# Mutating a nanobody against a YaeF/YiiX amidase

How do you cover a surface where acidic and basic side chains lie among exposed leucines? A binder has to shield the greasy parts without burying charges that lack partners. That was the problem at this loop-rich site on a permuted papain-like amidase (YaeF/YiiX, C92 family) from Paenibacillus.

Target: MKTKRVTYDEIKGSLQTGDLLFCHGIFTEALQVEAMQGSPWSHIGMVVRLPGFEEPLFWESTTTQTLEDVMEHRIKTGPMLVTLKERIATDVSDGYDALFAFRLLKGERNDGMLAKLKAFIEEVHEASFPSLERMAFELLEGKLLRVQAGFKSFFCSELVAETYMRLGIMDRSMPSNSYRPIDLSDRTDLPLTSGYALADELLTLQDV

Starting nanobody: EVQLVESGGGLVQAGGSLRLSCVASGIDISNDLMAWYRQPPGNERDWVATIVESRISYADSVKGRFTVSRDNAKNTLYLQMNSLEPEDTATYYCWDHDYKIWGQGTLVTVSS

All structures and binding outcomes here were computed, and none was measured. Numbering runs sequentially along each chain, without an antibody scheme, and residues belong to the nanobody unless marked as the target's.

## 1. D98→E

The first candidate, D98→E in CDR3, ranked higher than the start and was kept. Glutamate preserved the backbone hydrogen bonds to target T3 and the salt bridge to target R5. It also packed against target T3 and L203, perhaps helped by its extra methylene, although a few contacts elsewhere disappeared.

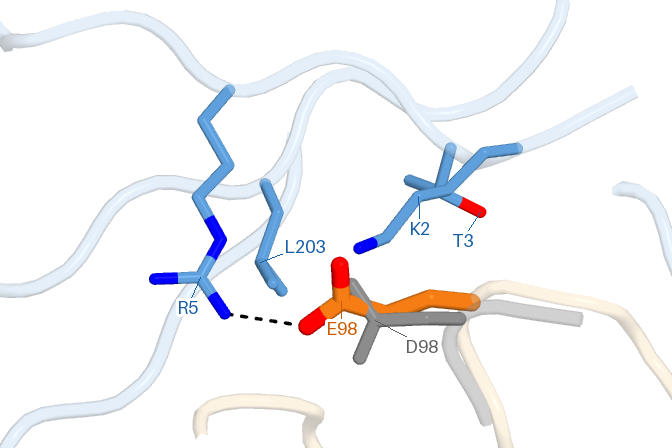
D98→E beside target K2, T3, R5 and L203, with the old side chain gray, the new one orange and target residues blue. Only one of the repeated predictions is pictured each time, with dashes for its possible hydrogen bonds; the description keeps to bonds found in a majority of the models.

## 2. E53→R, I56→L, E98→W

Combining E53→R and I56→L in CDR2 with E98→W ranked far lower than the best design so far. The model could not place this nanobody reliably. Both glutamates had paired with target R5, while I56 had no consistent partner, so removing those acids was a plausible but unisolated cause.

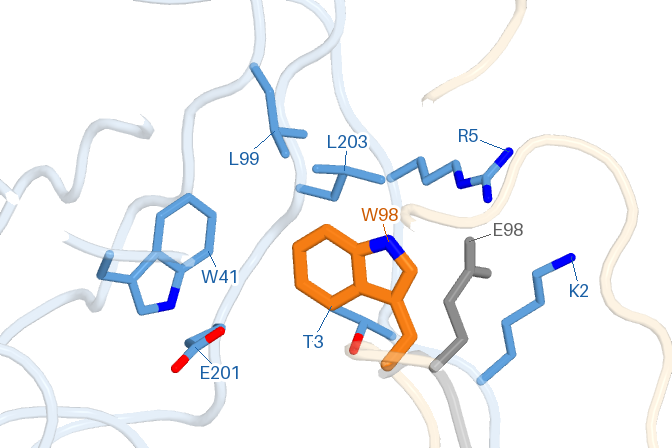
E98→W with target residues including K2, T3, R5 and L203.

## 3. L33→F, T50→I

The calculation favored L33→F in CDR1 together with T50→I in CDR2, and both were carried forward. Phenylalanine kept leucine's contacts with target L99 and L203 and reached target P40 and W41. Isoleucine gave up threonine's hydrogen bond to target H24 and only grazed that region. Fuller coverage of the hydrophobic patch may explain the gain.

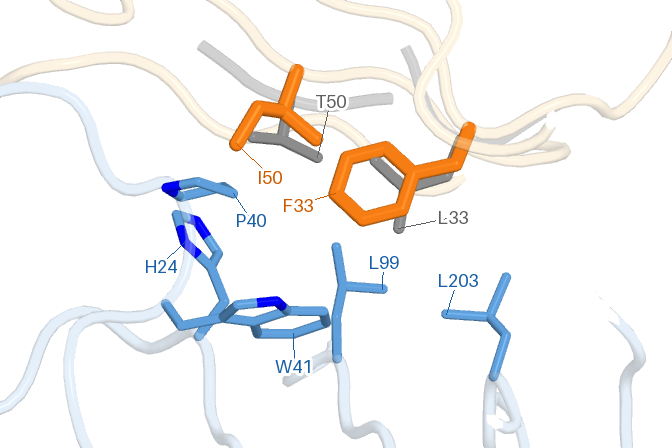
L33→F and T50→I among target H24, P40, W41, L99 and L203.

## 4. D32→G, F33→L, S57→N

This candidate, with D32→G, F33→L and S57→N, ranked much worse and was dropped. Glycine lost the salt bridge to target K2, and leucine fell short of target P40 and W41. Asparagine, in CDR2, still hydrogen-bonded to target H24 and added a bond to the target D97 backbone. The CDR1 losses probably contributed.

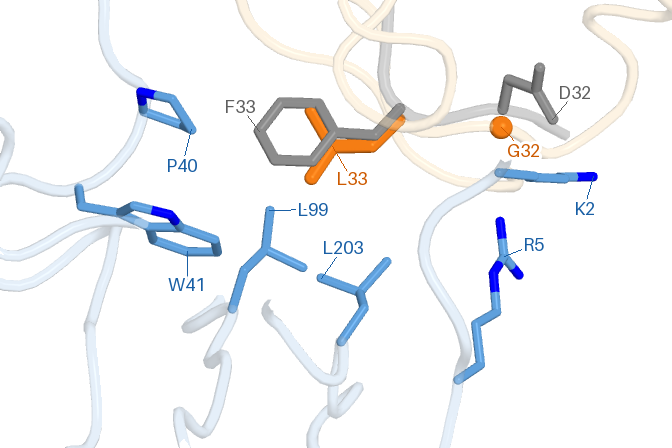
F33→L and D32→G near target K2, R5, P40, W41, L99 and L203.

## 5. S57→W, Y99→L, K100→R

Predicted affinity was far lower with S57→W, Y99→L and K100→R. Tryptophan exchanged the hydrogen bond to target H24 for wider packing and a bond to the target D97 backbone. In CDR3, leucine lost tyrosine's contact with target K2, and arginine paired with target D186 and D200 instead of D186 and E201. No single culprit could be identified.

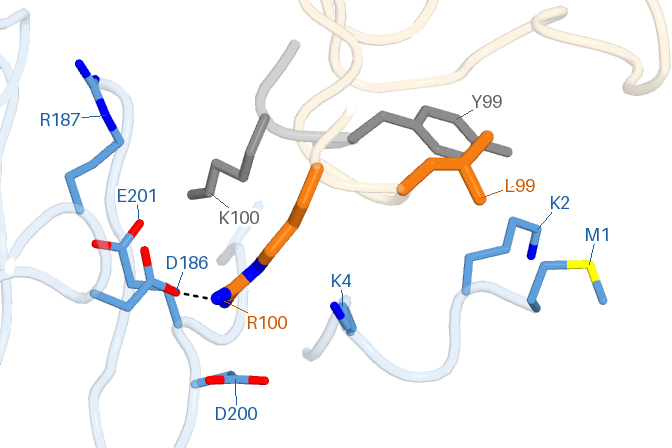
K100→R and Y99→L with target residues including K2, D186, D200 and E201.

## 6. V52→I, E98→D, Y99→R

V52→I, E98→D and Y99→R were together predicted to strengthen binding, giving a new best design so far. The restored aspartate made the same contacts as glutamate. Isoleucine, in CDR2, only brushed the target, where valine had packed against target L99 and L205, and arginine put a like charge near target K2.

Those contacts did not explain the gain. Framework changes might have: Y37 gained a hydrogen bond to target R187 and E44 a salt bridge to target R180, although E53 lost its bridge to target R5.

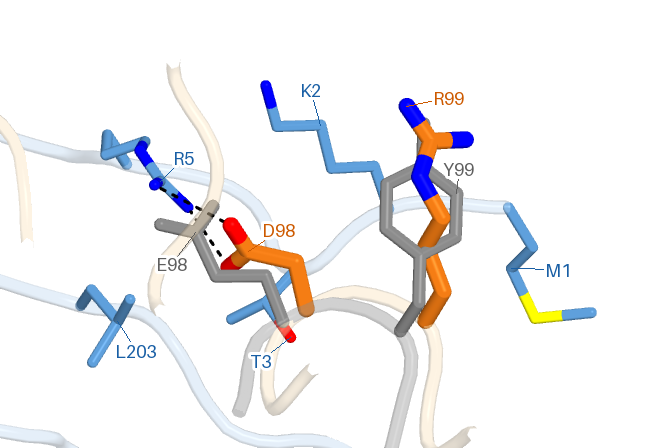
E98→D and Y99→R near target M1, K2, T3, R5 and L203.

## 7. S57→N

On its own, S57→N ranked worse, so serine stayed. Asparagine kept the hydrogen bond to target H24 but packed against target Y96 instead, and R55 lost its bond to the target A98 backbone. The smaller serine may have fitted better beside the histidine.

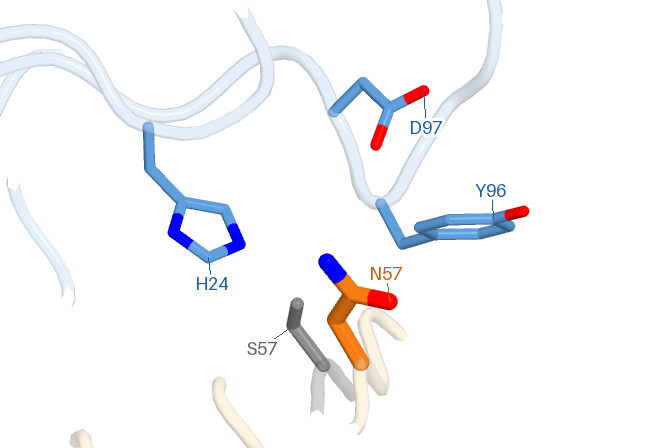
S57→N beside target H24, Y96 and D97.

## 8. R55→L

R55→L in CDR2 left the ranking about unchanged and was not adopted. Leucine still touched target D97 but gave up the salt bridge to target D207, the bond to the target A98 backbone and packing on target L205, which E53 took over. Arginine's polar contacts may barely have repaid the cost of shedding water.

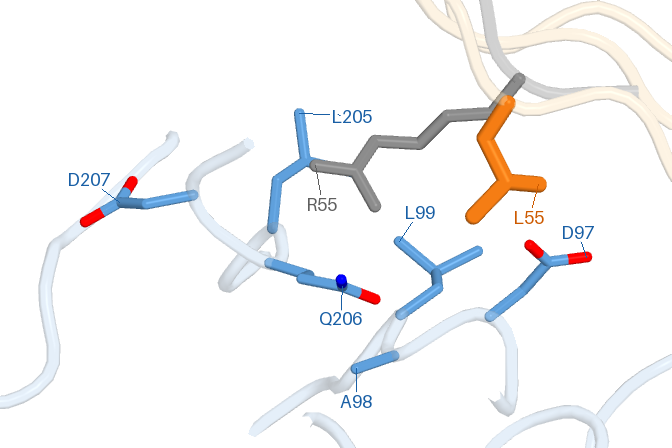
R55→L near target D97, A98, L205 and D207.

## 9. H97→K

The calculation strongly disfavored H97→K in CDR3. Histidine's hydrogen bond to target E201 gave way to salt bridges with target D186 and E201, which did not explain the drop. Possibly a second flexible cation competed with K100, or the site suited a compact ring.

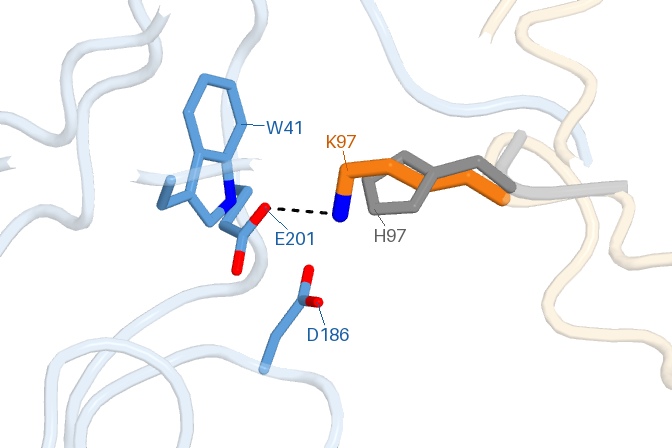
H97→K with target W41, D186 and E201.

## 10. I52→L

With I52→L, the design ranked lower. Both isomers only skimmed the target around its R5 and L205, but R55 lost its packing on target L205 and D46 on target Q37. Isoleucine's β-branching may have helped hold CDR2 in place.

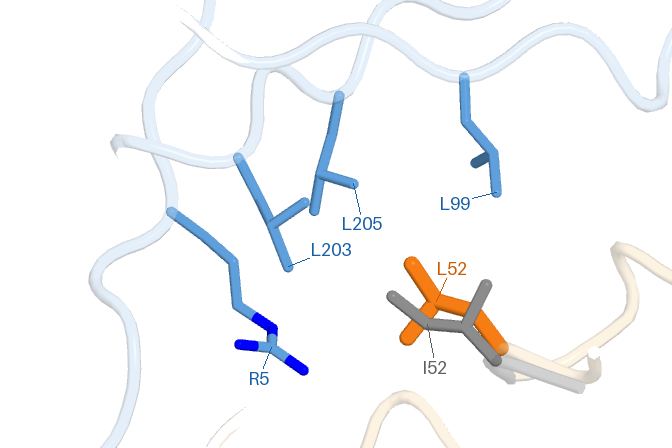
I52→L near target R5, L99, L203 and L205.

## 11. A59→L

A59→L in CDR2 was predicted to weaken binding. Neither residue touched the target consistently, and W95 gained packing on target R187, so the contacts offered no explanation.

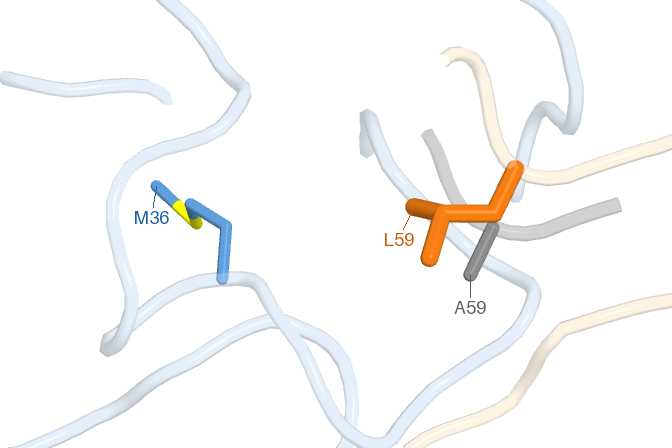
A59→L with target M36.

## 12. N31→Q, R55→L

Pairing N31→Q in CDR1 with R55→L ranked about level with the best design so far, which was retained. Position 31 bonded to target R5 through its backbone, which glutamine did equally well. Leucine again kept only the contact with target D97.

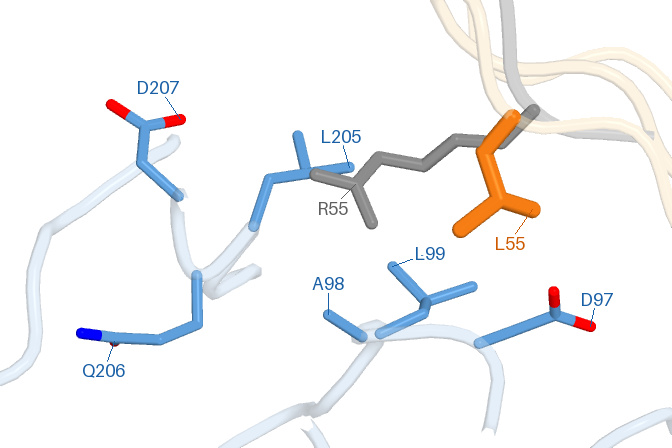
R55→L beside target D97, A98, L205 and D207.

## 13. F33→M, R55→G

The candidate carrying F33→M and R55→G ranked far worse. Methionine touched target L99 and L203, as phenylalanine had, while glycine lost all of arginine's contacts. Since leucine was tolerated at 55, the likelier causes were loss of the ring at 33 or a looser, emptier CDR2.

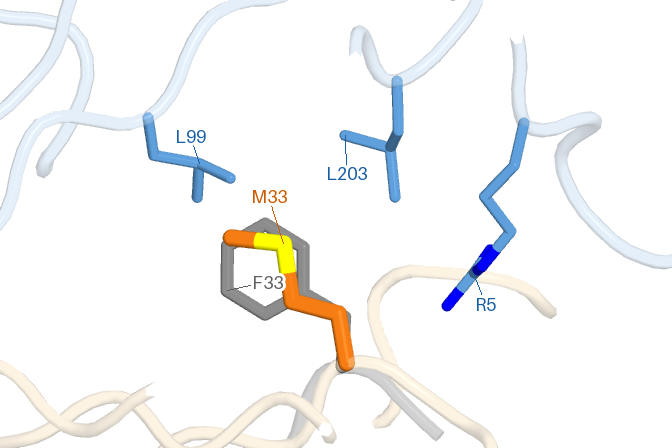
F33→M near target R5, L99 and L203.

## 14. K100→Y

K100→Y was predicted to weaken binding greatly. Tyrosine replaced the salt bridge to target D186 with a neutral hydrogen bond and packing. Framework D46 and W47 also lost their bonds to the target G38 and S39 backbone, suggesting that lysine helped position the whole nanobody.

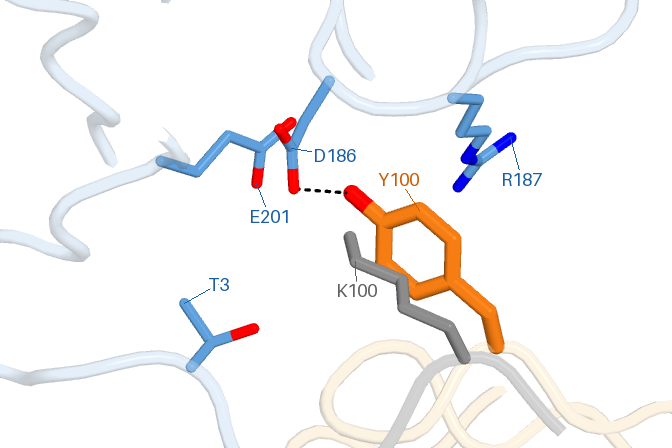
K100→Y with target T3, D186, R187 and E201.

## 15. D32→E, F33→Y

D32→E with F33→Y ranked much lower. Glutamate hydrogen-bonded to target T3 instead of pairing with target K2, and tyrosine lost target L99. D98 also lost its backbone bonds to target T3. The longer acid, or a hydroxyl in a greasy patch, could have disturbed the fit.

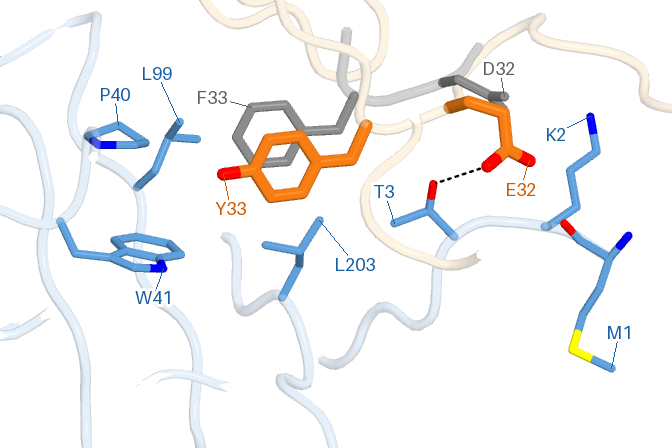
D32→E and F33→Y with target residues including K2, T3, L99 and L203.

## 16. A59→Y, R99→G

Predicted affinity fell sharply with A59→Y and R99→G. Tyrosine made only glancing contact with target E34 and A35. Glycine removed the like charge near target K2, but D98 lost packing and one backbone bond with target T3. A more flexible CDR3 or bulk at 59 may have been responsible.

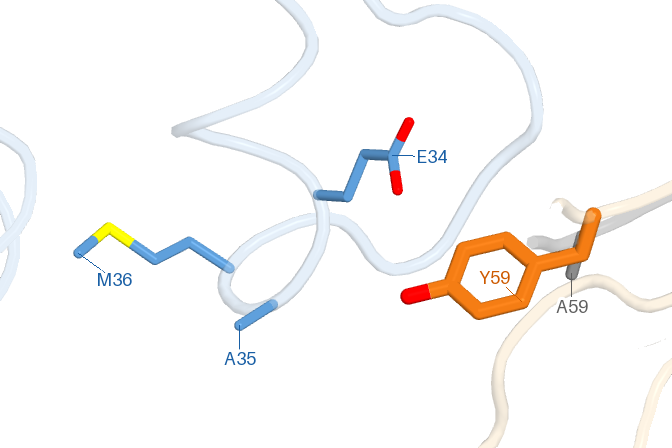
A59→Y near target E34, A35 and M36.

## The resulting design

Candidate 6 was the best overall, ranking far above the start with a confidently predicted interface. It carried L33→F, T50→I, V52→I and Y99→R, with position 98 back to aspartate.

Final sequence: EVQLVESGGGLVQAGGSLRLSCVASGIDISNDFMAWYRQPPGNERDWVAIIIESRISYADSVKGRFTVSRDNAKNTLYLQMNSLEPEDTATYYCWDHDRKIWGQGTLVTVSS

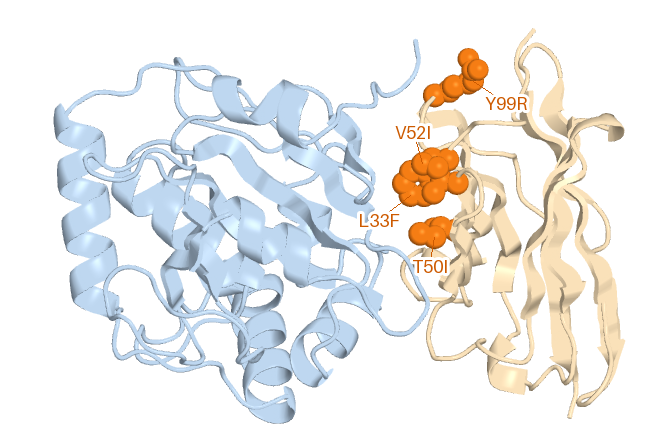
The whole complex, with the target pale blue, the nanobody pale orange and side chains that differ from the start as orange spheres.

## What this target wants

The predictions favored acids facing the target's basic N-terminus: D32 at target K2, and aspartate or glutamate at 98, pairing with target R5 while its backbone bonded to target T3. Against the acidic patch they favored H97 at target E201 and K100 at target D186, both supported by single mutations.

They also favored F33 over target L99 and L203 and I50 against target H24 and P40, though these arrived together, along with a small S57 and a β-branched I52. Framework Y37, E44, D46 and W47 made further contacts but were never varied. Glutamine at 31 and leucine at 55 were tolerated.

The calculation argued against lysine at 97, tyrosine at 100, asparagine at 57 and leucine at 52 or 59. Glycine substitutions and removal of the acids facing target R5 also fared badly, but only in combinations. Extra salt bridges alone did not guarantee higher predicted affinity.